Interviewer: The target is a DNA binding HTH domain-containing protein from Myxococcota, possibly just one domain of it: MAVVLDDLNLHKAERLLCERALAEAGTIVEAAKLLGITRHALKRRIVKHGIEWPPRRDRGASDGDTPRESAPHLRPVVSGARA

The starting binder is a nanobody, numbered sequentially rather than by an antibody scheme: QVQLQESGGGLVQAGSSLRLACAATGSTSNIDSMGWYRQAPGKQRGMVAIIFDDGDTEYADSVKGRFTISRDNAKNTVYLQMNSLKPEDTATYYCHAVQFREVGGNEEFFPYWGQGTQVTVSS

Predicted structure:
């Protein structure tokens, strides 16, 4: 599994690694094993990095409700009825 | 679902204090953490402070010693006490909550955001 880094910021690198481990493992417990950290440590990082889990691929719910907003630096909300 | 409502922002002079509040309503029984993020014009939104369900806290380095996050579980409300404010603290402050759910051994994290409250610190 390869992760491409375009800068050496440790915060950014940590977020990318957490996202890739979650995507590969499919569960928090298994992702934490891939990262070599505890489940609790990964939970804290999910919260801190603003990672939504499970990820929405095809968005099942386009309704209005919870915004699709992710962490502030990921993707701004577009106004309107997206959902 | 969780709705977040911020209050307490405003315009103040450098060196002043403000206290922000964020009340959570709706399905609040599973909120794991609450916190504050901020975004100034032209910058990315960044973490300011988080308080977890066990009472542990984390702060951005730029606010340590000046800001204090606290939580009133009876009111489902998180507070940010902001002391010794500086012009660089000027930003829109967003409440953030993460709802945690465990279903059949699977864990889910759902983030929620408030609409934001403006804090402006003039010199």
């Amino acid at each position: 599994m390869a992760v491409v880094l375009d800068d050496l910021n440790l915060h950014k690198a940590e977020r990318l690694l957490c996202e890739r481990a979650l995507a590969e493992a499919g569960t928090i417990v298994e992702a934490a094993k891939l990262l070599g950290i505890t489940r609790h440590a990964l939970k804290r990082r999910i919260v801190k990095h603003g990672i939504e889990w499970p990820p929405r691929r095809d968005r099942g719910a386009s309704d209005g409700d919870t915004p699709r907003e992710s962490a502030p630096h990921l993707r701004p909300v577009v106004s309107g009825a997206r959902a | 679902q969780v709705q977040l409502q911020e209050s307490g922002g405003g315009l103040v002079q450098a060196g002043s204090s403000l206290r922000l509040a964020c009340a959570a309503t709706g399905s609040t029984s599973n909120i794991d953490s609450m916190g504050w993020y901020r975004q100034a014009p032209g910058k990315q939104r960044g973490m300011v402070a988080i308080i977890f369900d066990d009472g542990d806290t984390e702060y951005a380095d730029s606010v340590k010693g000046r800001f204090t996050i606290s939580r009133d579980n009876a009111k489902n409300t998180v507070y940010l006490q902001m002391n010794s404010l500086k012009p660089e603290d000027t930003a829109t402050y967003y409440c953030h909550a993460v709802q945690f759910r465990e279903v059949g051994g699977n864990e889910e994290f759902f983030p929620y955001w408030g609409q934001g409250t403006q804090v402006t610190v003039s010199s």

How does it sit?

Designer: It finds no reliable placement on the target. Nothing here has been made or measured; all structures and outcomes are computed.

Interviewer: Take the binder's Phe52 to Leu and Asp53 to Glu, in CDR2. True or false: this design binds less tightly than the start.

Designer: False; predicted binding is roughly equal. Leu52 rests against the target's Arg44, while Glu53 finds no lasting partner. The start remains the incumbent, the design to beat.

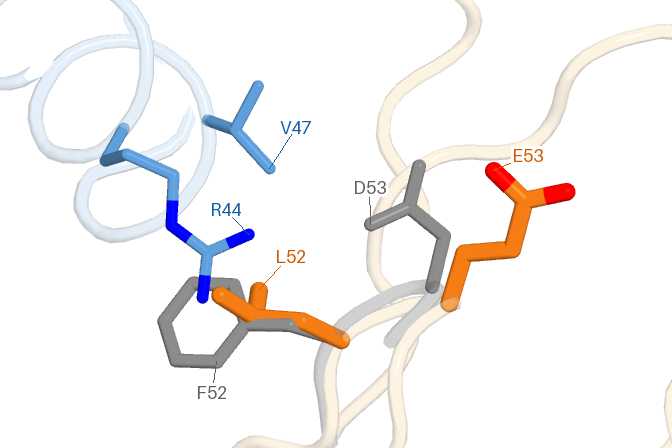
Phe52 to Leu and Asp53 to Glu near target Arg44 and Val47, with the old binder overlaid on the new pose, old side chains gray, new ones orange and target residues blue. Throughout, dashed lines are the polar contacts of just the one model drawn; some don't hold up in repeat predictions, and the text doesn't count them.

Interviewer: Would you expect Phe52 to Glu to destabilise the complex?

Designer: Yes, it is likely destabilised. Neither version settles into place, so contacts can't say why.

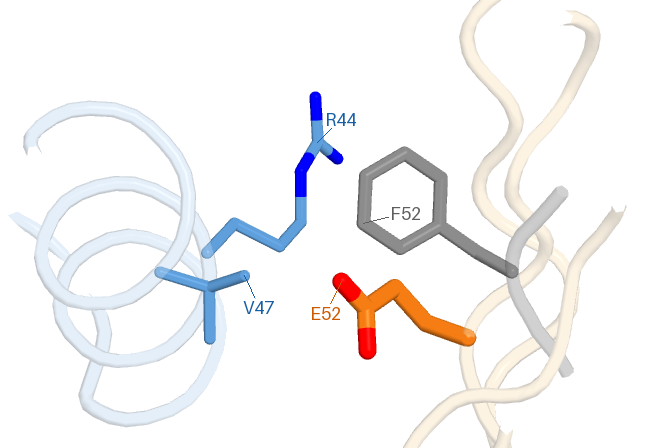
Phe52 to Glu, with target Arg44 and Val47.

Interviewer: Tighter or looser after Phe52 to Ser with Phe100 to Glu, in CDR3?

Designer: Looser, by prediction. Two aromatic rings give way to polar groups, perhaps costing surface that could be buried, but the placement stays uncertain.

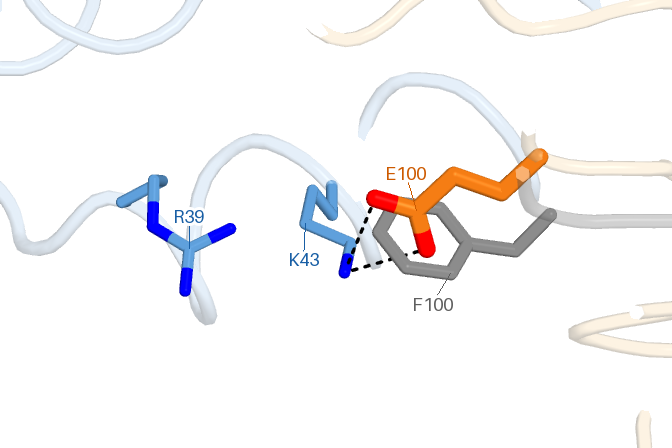
Phe100 to Glu, with target Arg39 and Lys43.

Interviewer: Better or worse with Phe52 to Ser and CDR3's Pro111 to Ile?

Designer: Predicted worse, again without a dependable pose. Both serine designs fall behind, though neither isolates that substitution.

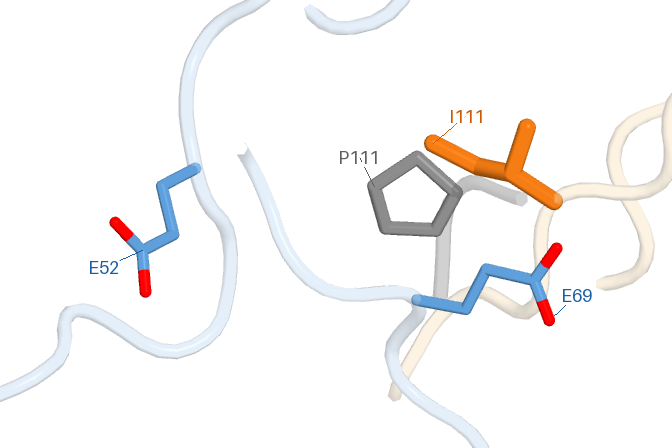
Pro111 to Ile, with target Glu52 and Glu69.

Interviewer: True or false: Ser33 to Asp, in CDR1, with Pro111 to Glu weakens binding.

Designer: True, as modelled. The extra negative charge yields no settled interface to interpret.

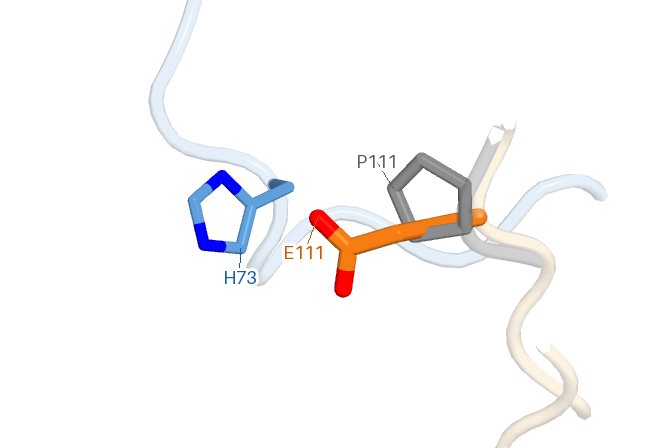
Pro111 to Glu near target His73, with the old binder overlaid on the new pose.

Interviewer: Would Phe100 to Trp with Glu107 to Gln, both in CDR3, destabilise the complex?

Designer: No, predicted stability stays about the same. A larger ring and one less charge leave the placement unresolved.

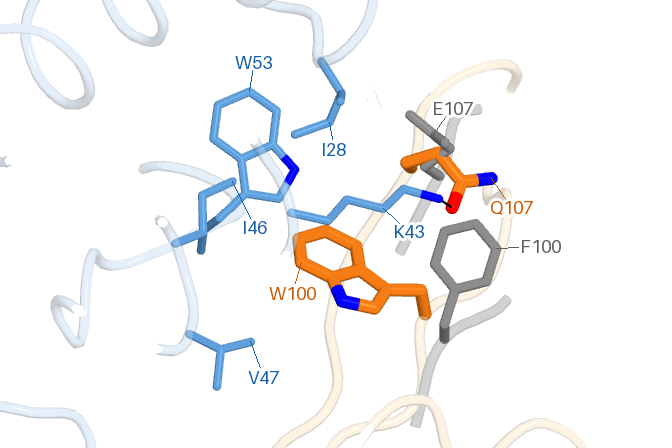
Phe100 to Trp and Glu107 to Gln near target Ile28, Lys43, Ile46, Val47 and Trp53, with the old binder overlaid on the new pose.

Interviewer: Tighter or looser after Phe100 to Val?

Designer: Neither, really, in the prediction. The smaller valine makes no consistent contact, and the start is still the incumbent.

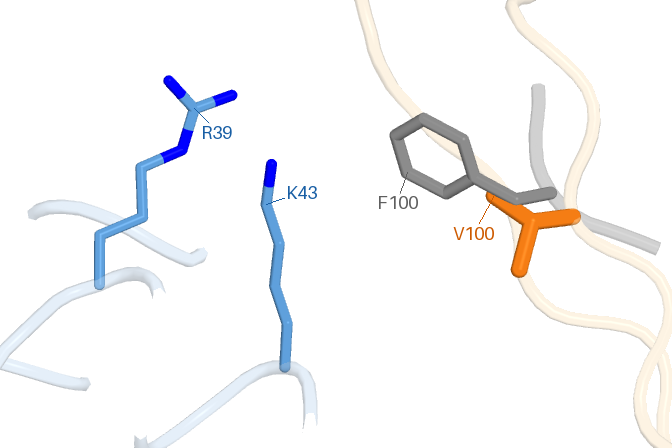
Phe100 to Val, with target Arg39 and Lys43.

Interviewer: Better or worse with Ser27 to Leu in CDR1 and Asp56 to Leu in CDR2?

Designer: Predicted better, and this becomes the incumbent. The binder now has a defined pose, with Leu56 against the target's Arg44, plausibly along the hydrocarbon part of that side chain. Leu27 has no steady contact, but the pair's effects can't be separated.

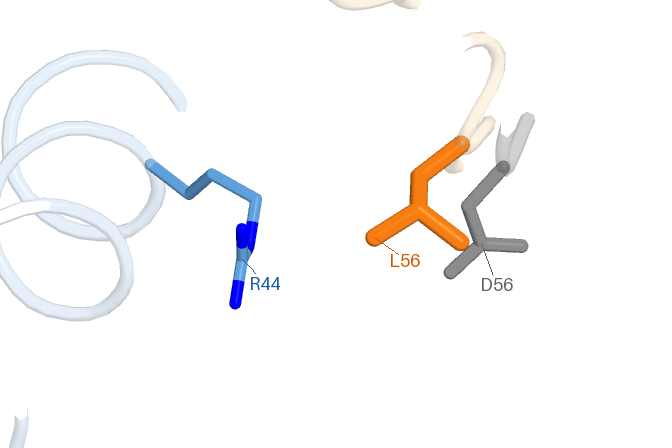
Asp56 to Leu, with target Arg44.

Interviewer: True or false: Val98 to Ile with Asn106 to Pro, in CDR3, loosens binding.

Designer: True, it is predicted to bind less tightly. In the incumbent, Val98 touches the target's Val47 and Asn106 its Thr27. The pose now becomes uncertain, possibly through added bulk or a constrained backbone.

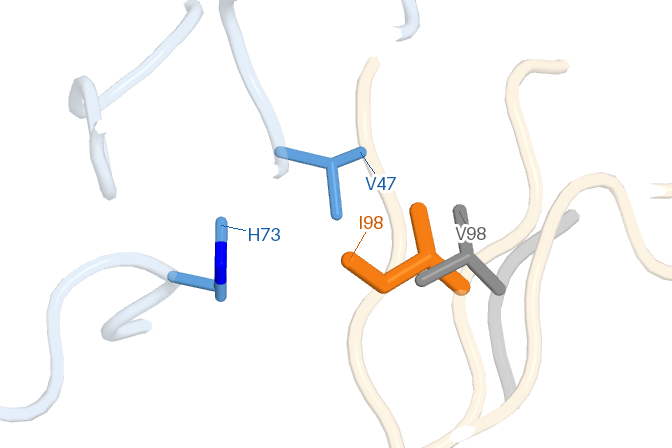
Val98 to Ile, with target Val47 and His73.

Interviewer: Would you expect Phe52 to Gln with Phe100 to Glu to destabilise the complex?

Designer: Yes, it is likely destabilised. Phe52 lies against the target's Arg44 and Val47, and Phe100 covers its Ile28, Lys43, Ile46 and Val47. Polar replacements presumably suit this largely greasy helical surface poorly, and no clear pose survives.

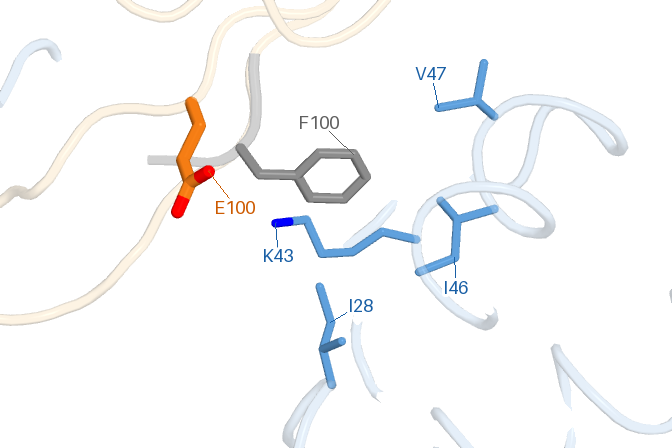
Phe100 to Glu overlaid on the earlier design's pose, with target Ile28, Lys43, Ile46 and Val47.

Interviewer: Tighter or looser after Tyr112 to Leu, in CDR3?

Designer: Looser, as computed. Tyr112 has no regular target partner, yet the placement becomes unreliable without it. Contacts don't explain this.

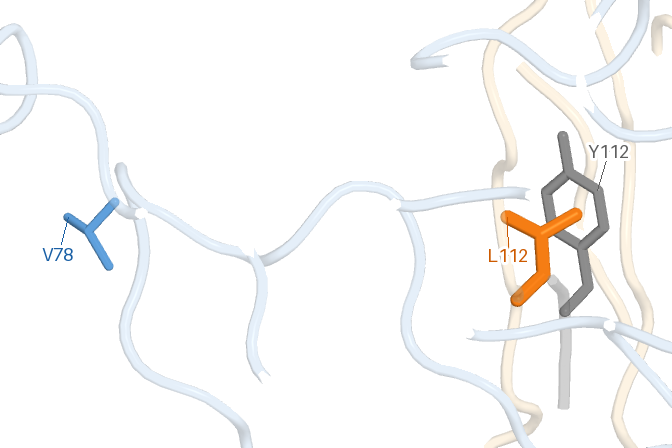
Tyr112 to Leu, with target Val78.

Interviewer: Better or worse with Glu107 to Asp and Phe110 to Gly, in CDR3?

Designer: Predicted worse, with no firm pose. Glu107 forms salt bridges to the target's Arg39 and Lys43, which the shorter aspartate may struggle to reach. Phe110 has no steady contact, but glycine could make the loop floppier.

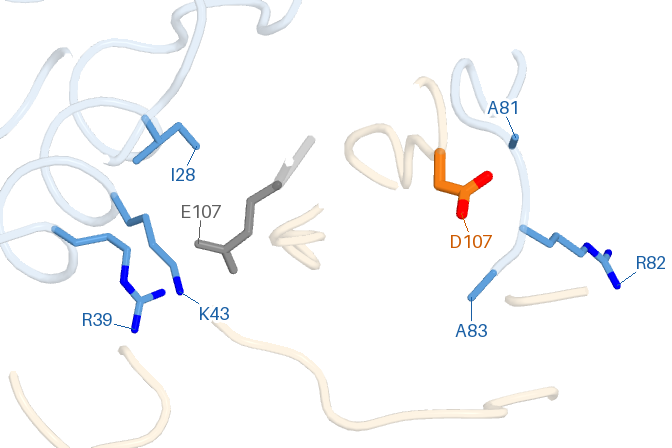
Glu107 to Asp overlaid on the earlier design's pose, with target Ile28, Arg39, Lys43, Ala81, Arg82 and Ala83.

Interviewer: True or false: Glu107 to Tyr alone binds less tightly than the incumbent.

Designer: True, by prediction. Neutral tyrosine can't form those salt bridges, and the pose is lost. The charge seems to matter in this placement, although glutamine was tolerated in the unsettled start.

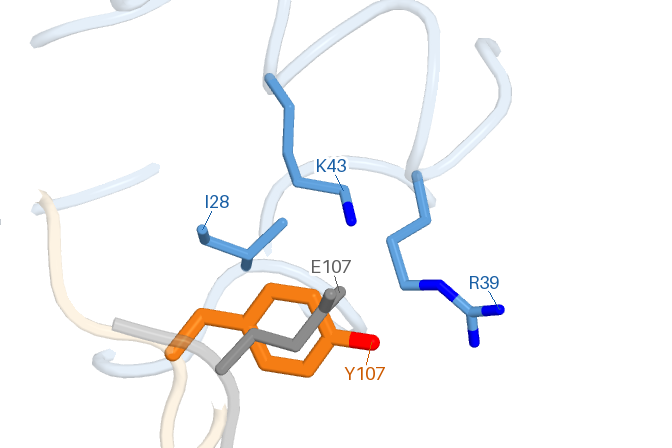
Glu107 to Tyr, with target Ile28, Arg39 and Lys43.

Interviewer: Would Phe100 to Glu with its neighbour Arg101 to Glu destabilise the complex?

Designer: Yes, the predicted loss is large. Arg101 has no stable target contact, whereas Phe100 covers the hydrophobic patch, where a carboxylate would be costly to bury. Either substitution could contribute, and no convincing pose remains.

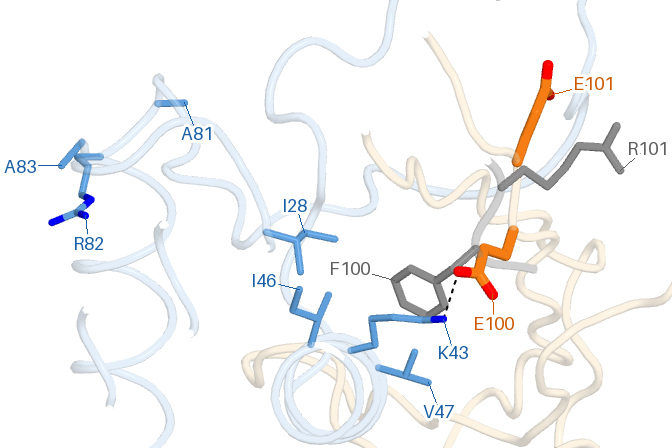
Phe100 to Glu and Arg101 to Glu, with target Ile28, Lys43, Ile46, Val47, Ala81, Arg82 and Ala83.

Interviewer: Tighter or looser after Val98 to Tyr with Phe110 to Gln?

Designer: Looser in the model, and the placement turns doubtful. Tyrosine may crowd the target's Val47, where valine fits, or Phe110 may support the loop from outside the interface.

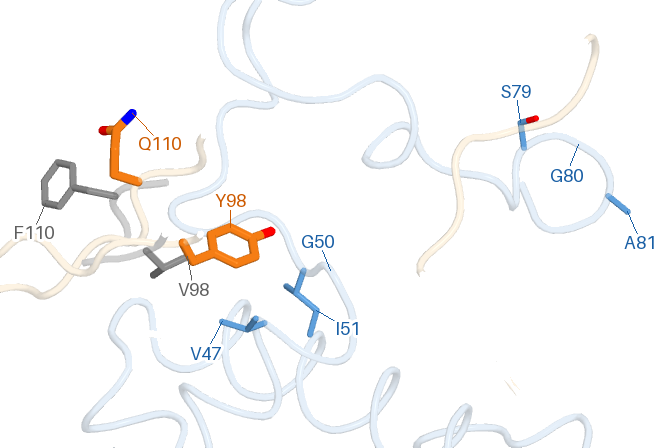
Val98 to Tyr and Phe110 to Gln, with target Val47, Gly50, Ile51, Ser79, Gly80 and Ala81.

Interviewer: Better or worse with Phe109 to Pro, in CDR3?

Designer: Predicted far better, making it the incumbent. Phe109 touches the target's Ile46, Val47 and Trp53, with a backbone hydrogen bond to Trp53. Proline keeps only the packing on Trp53, but the binder shifts. Its Glu107 gains a backbone hydrogen bond to Trp53, its Glu58 a salt bridge to Lys48, and its Asp53 a hydrogen bond to His40. Proline may stiffen the loop into a shape that fits better overall.

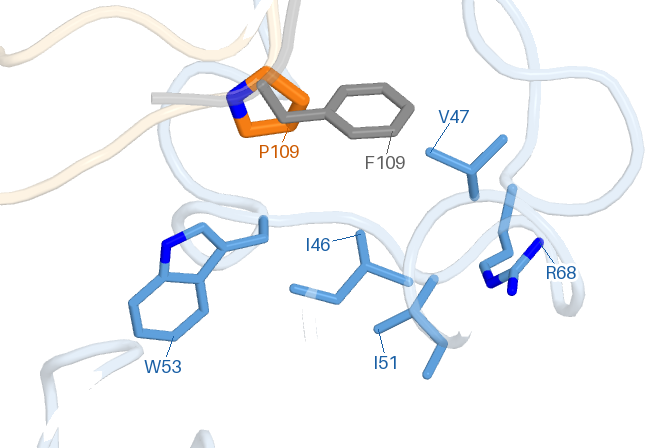
Phe109 to Pro, with target Ile46, Val47, Ile51, Trp53 and Arg68.

Interviewer: True or false: Phe52 to Ile weakens binding.

Designer: True, and greatly so in the prediction. Phenylalanine spans the target's Arg44 and Val47; isoleucine reaches only Arg44. The pose moves and Leu56 loses Arg44. New contacts from the binder's Ser33 to Val47 and Asn106 to the Ile28 backbone don't compensate. Being hydrophobic is apparently not enough here.

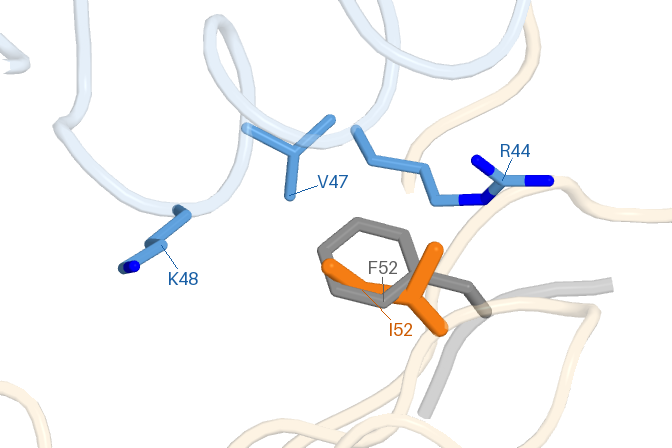
Phe52 to Ile, with target Arg44, Val47 and Lys48.

Interviewer: Would you expect Asp54 to Asn, in CDR2, with Val98 to Ala to destabilise the complex?

Designer: No, it is likely stabilised, and this takes over as the incumbent. Asp54 touches the target's His40 and forms a salt bridge with Arg44; Asn54 simply leans on Arg44. Ala98 only grazes Val47. The binder shifts, losing its Asp53 bond to His40 but engaging a target loop: Tyr37 meets Leu74, Pro109 meets His73, and His96 hydrogen-bonds to the His73 backbone. The smaller alanine may allow this, though neither substitution is isolated.

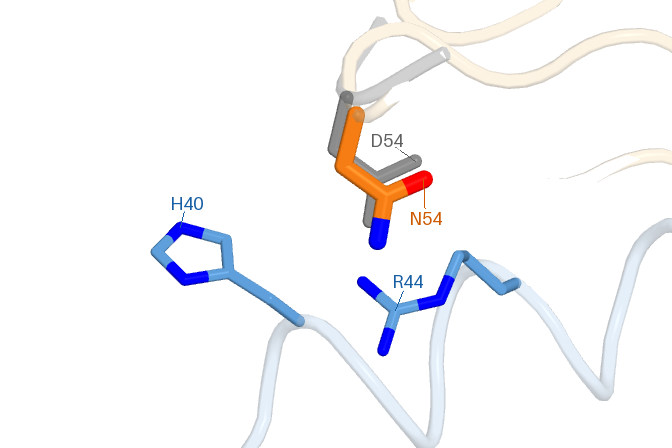
Asp54 to Asn, with target His40 and Arg44.

Interviewer: Which design is best overall?

Designer: That one, carrying Ser27 to Leu, Asp54 to Asn, Asp56 to Leu, Val98 to Ala and Phe109 to Pro. It is predicted to bind far better than the start, with moderate confidence in the interface: QVQLQESGGGLVQAGSSLRLACAATGLTSNIDSMGWYRQAPGKQRGMVAIIFDNGLTEYADSVKGRFTISRDNAKNTVYLQMNSLKPEDTATYYCHAAQFREVGGNEEPFPYWGQGTQVTVSS

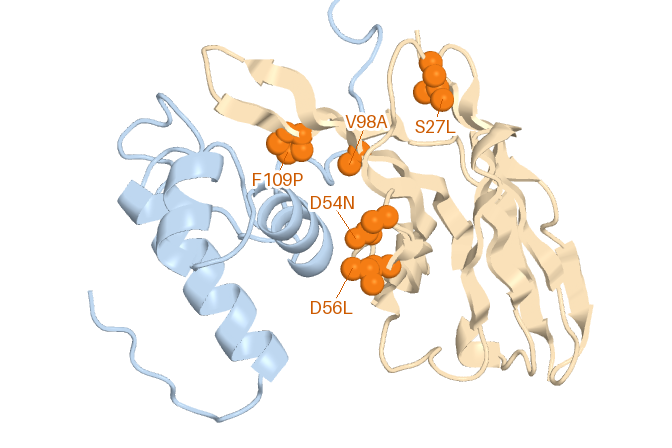
The whole final complex, with the target pale blue, the binder pale orange and side chains that differ from the start as orange spheres.

Interviewer: What does this target want from a binder?

Designer: The predictions favor hydrophobic cover on its helices: binder Phe100 over Ile28, Lys43, Ile46 and Val47, Phe52 across Arg44 and Val47, Ile50 on Val47 and Leu56 on Arg44. Acidic side chains meet the surrounding positive charges, with Glu107 at Arg39 and Lys43, Asp32 at Lys43 and Glu58 at Lys48. They also favor proline at binder position 109, against Trp53 and His73, and possibly a small residue at 98. The framework's Tyr37 and Trp113 extend the interface over the target loop from Leu74 to Pro76.

They argue against polar residues or isoleucine at 52, glutamate at 100, and shortening or neutralising Glu107 in this pose, though several of those lessons rest on paired substitutions. Even a residue without steady target contact, such as Tyr112, can be costly to replace.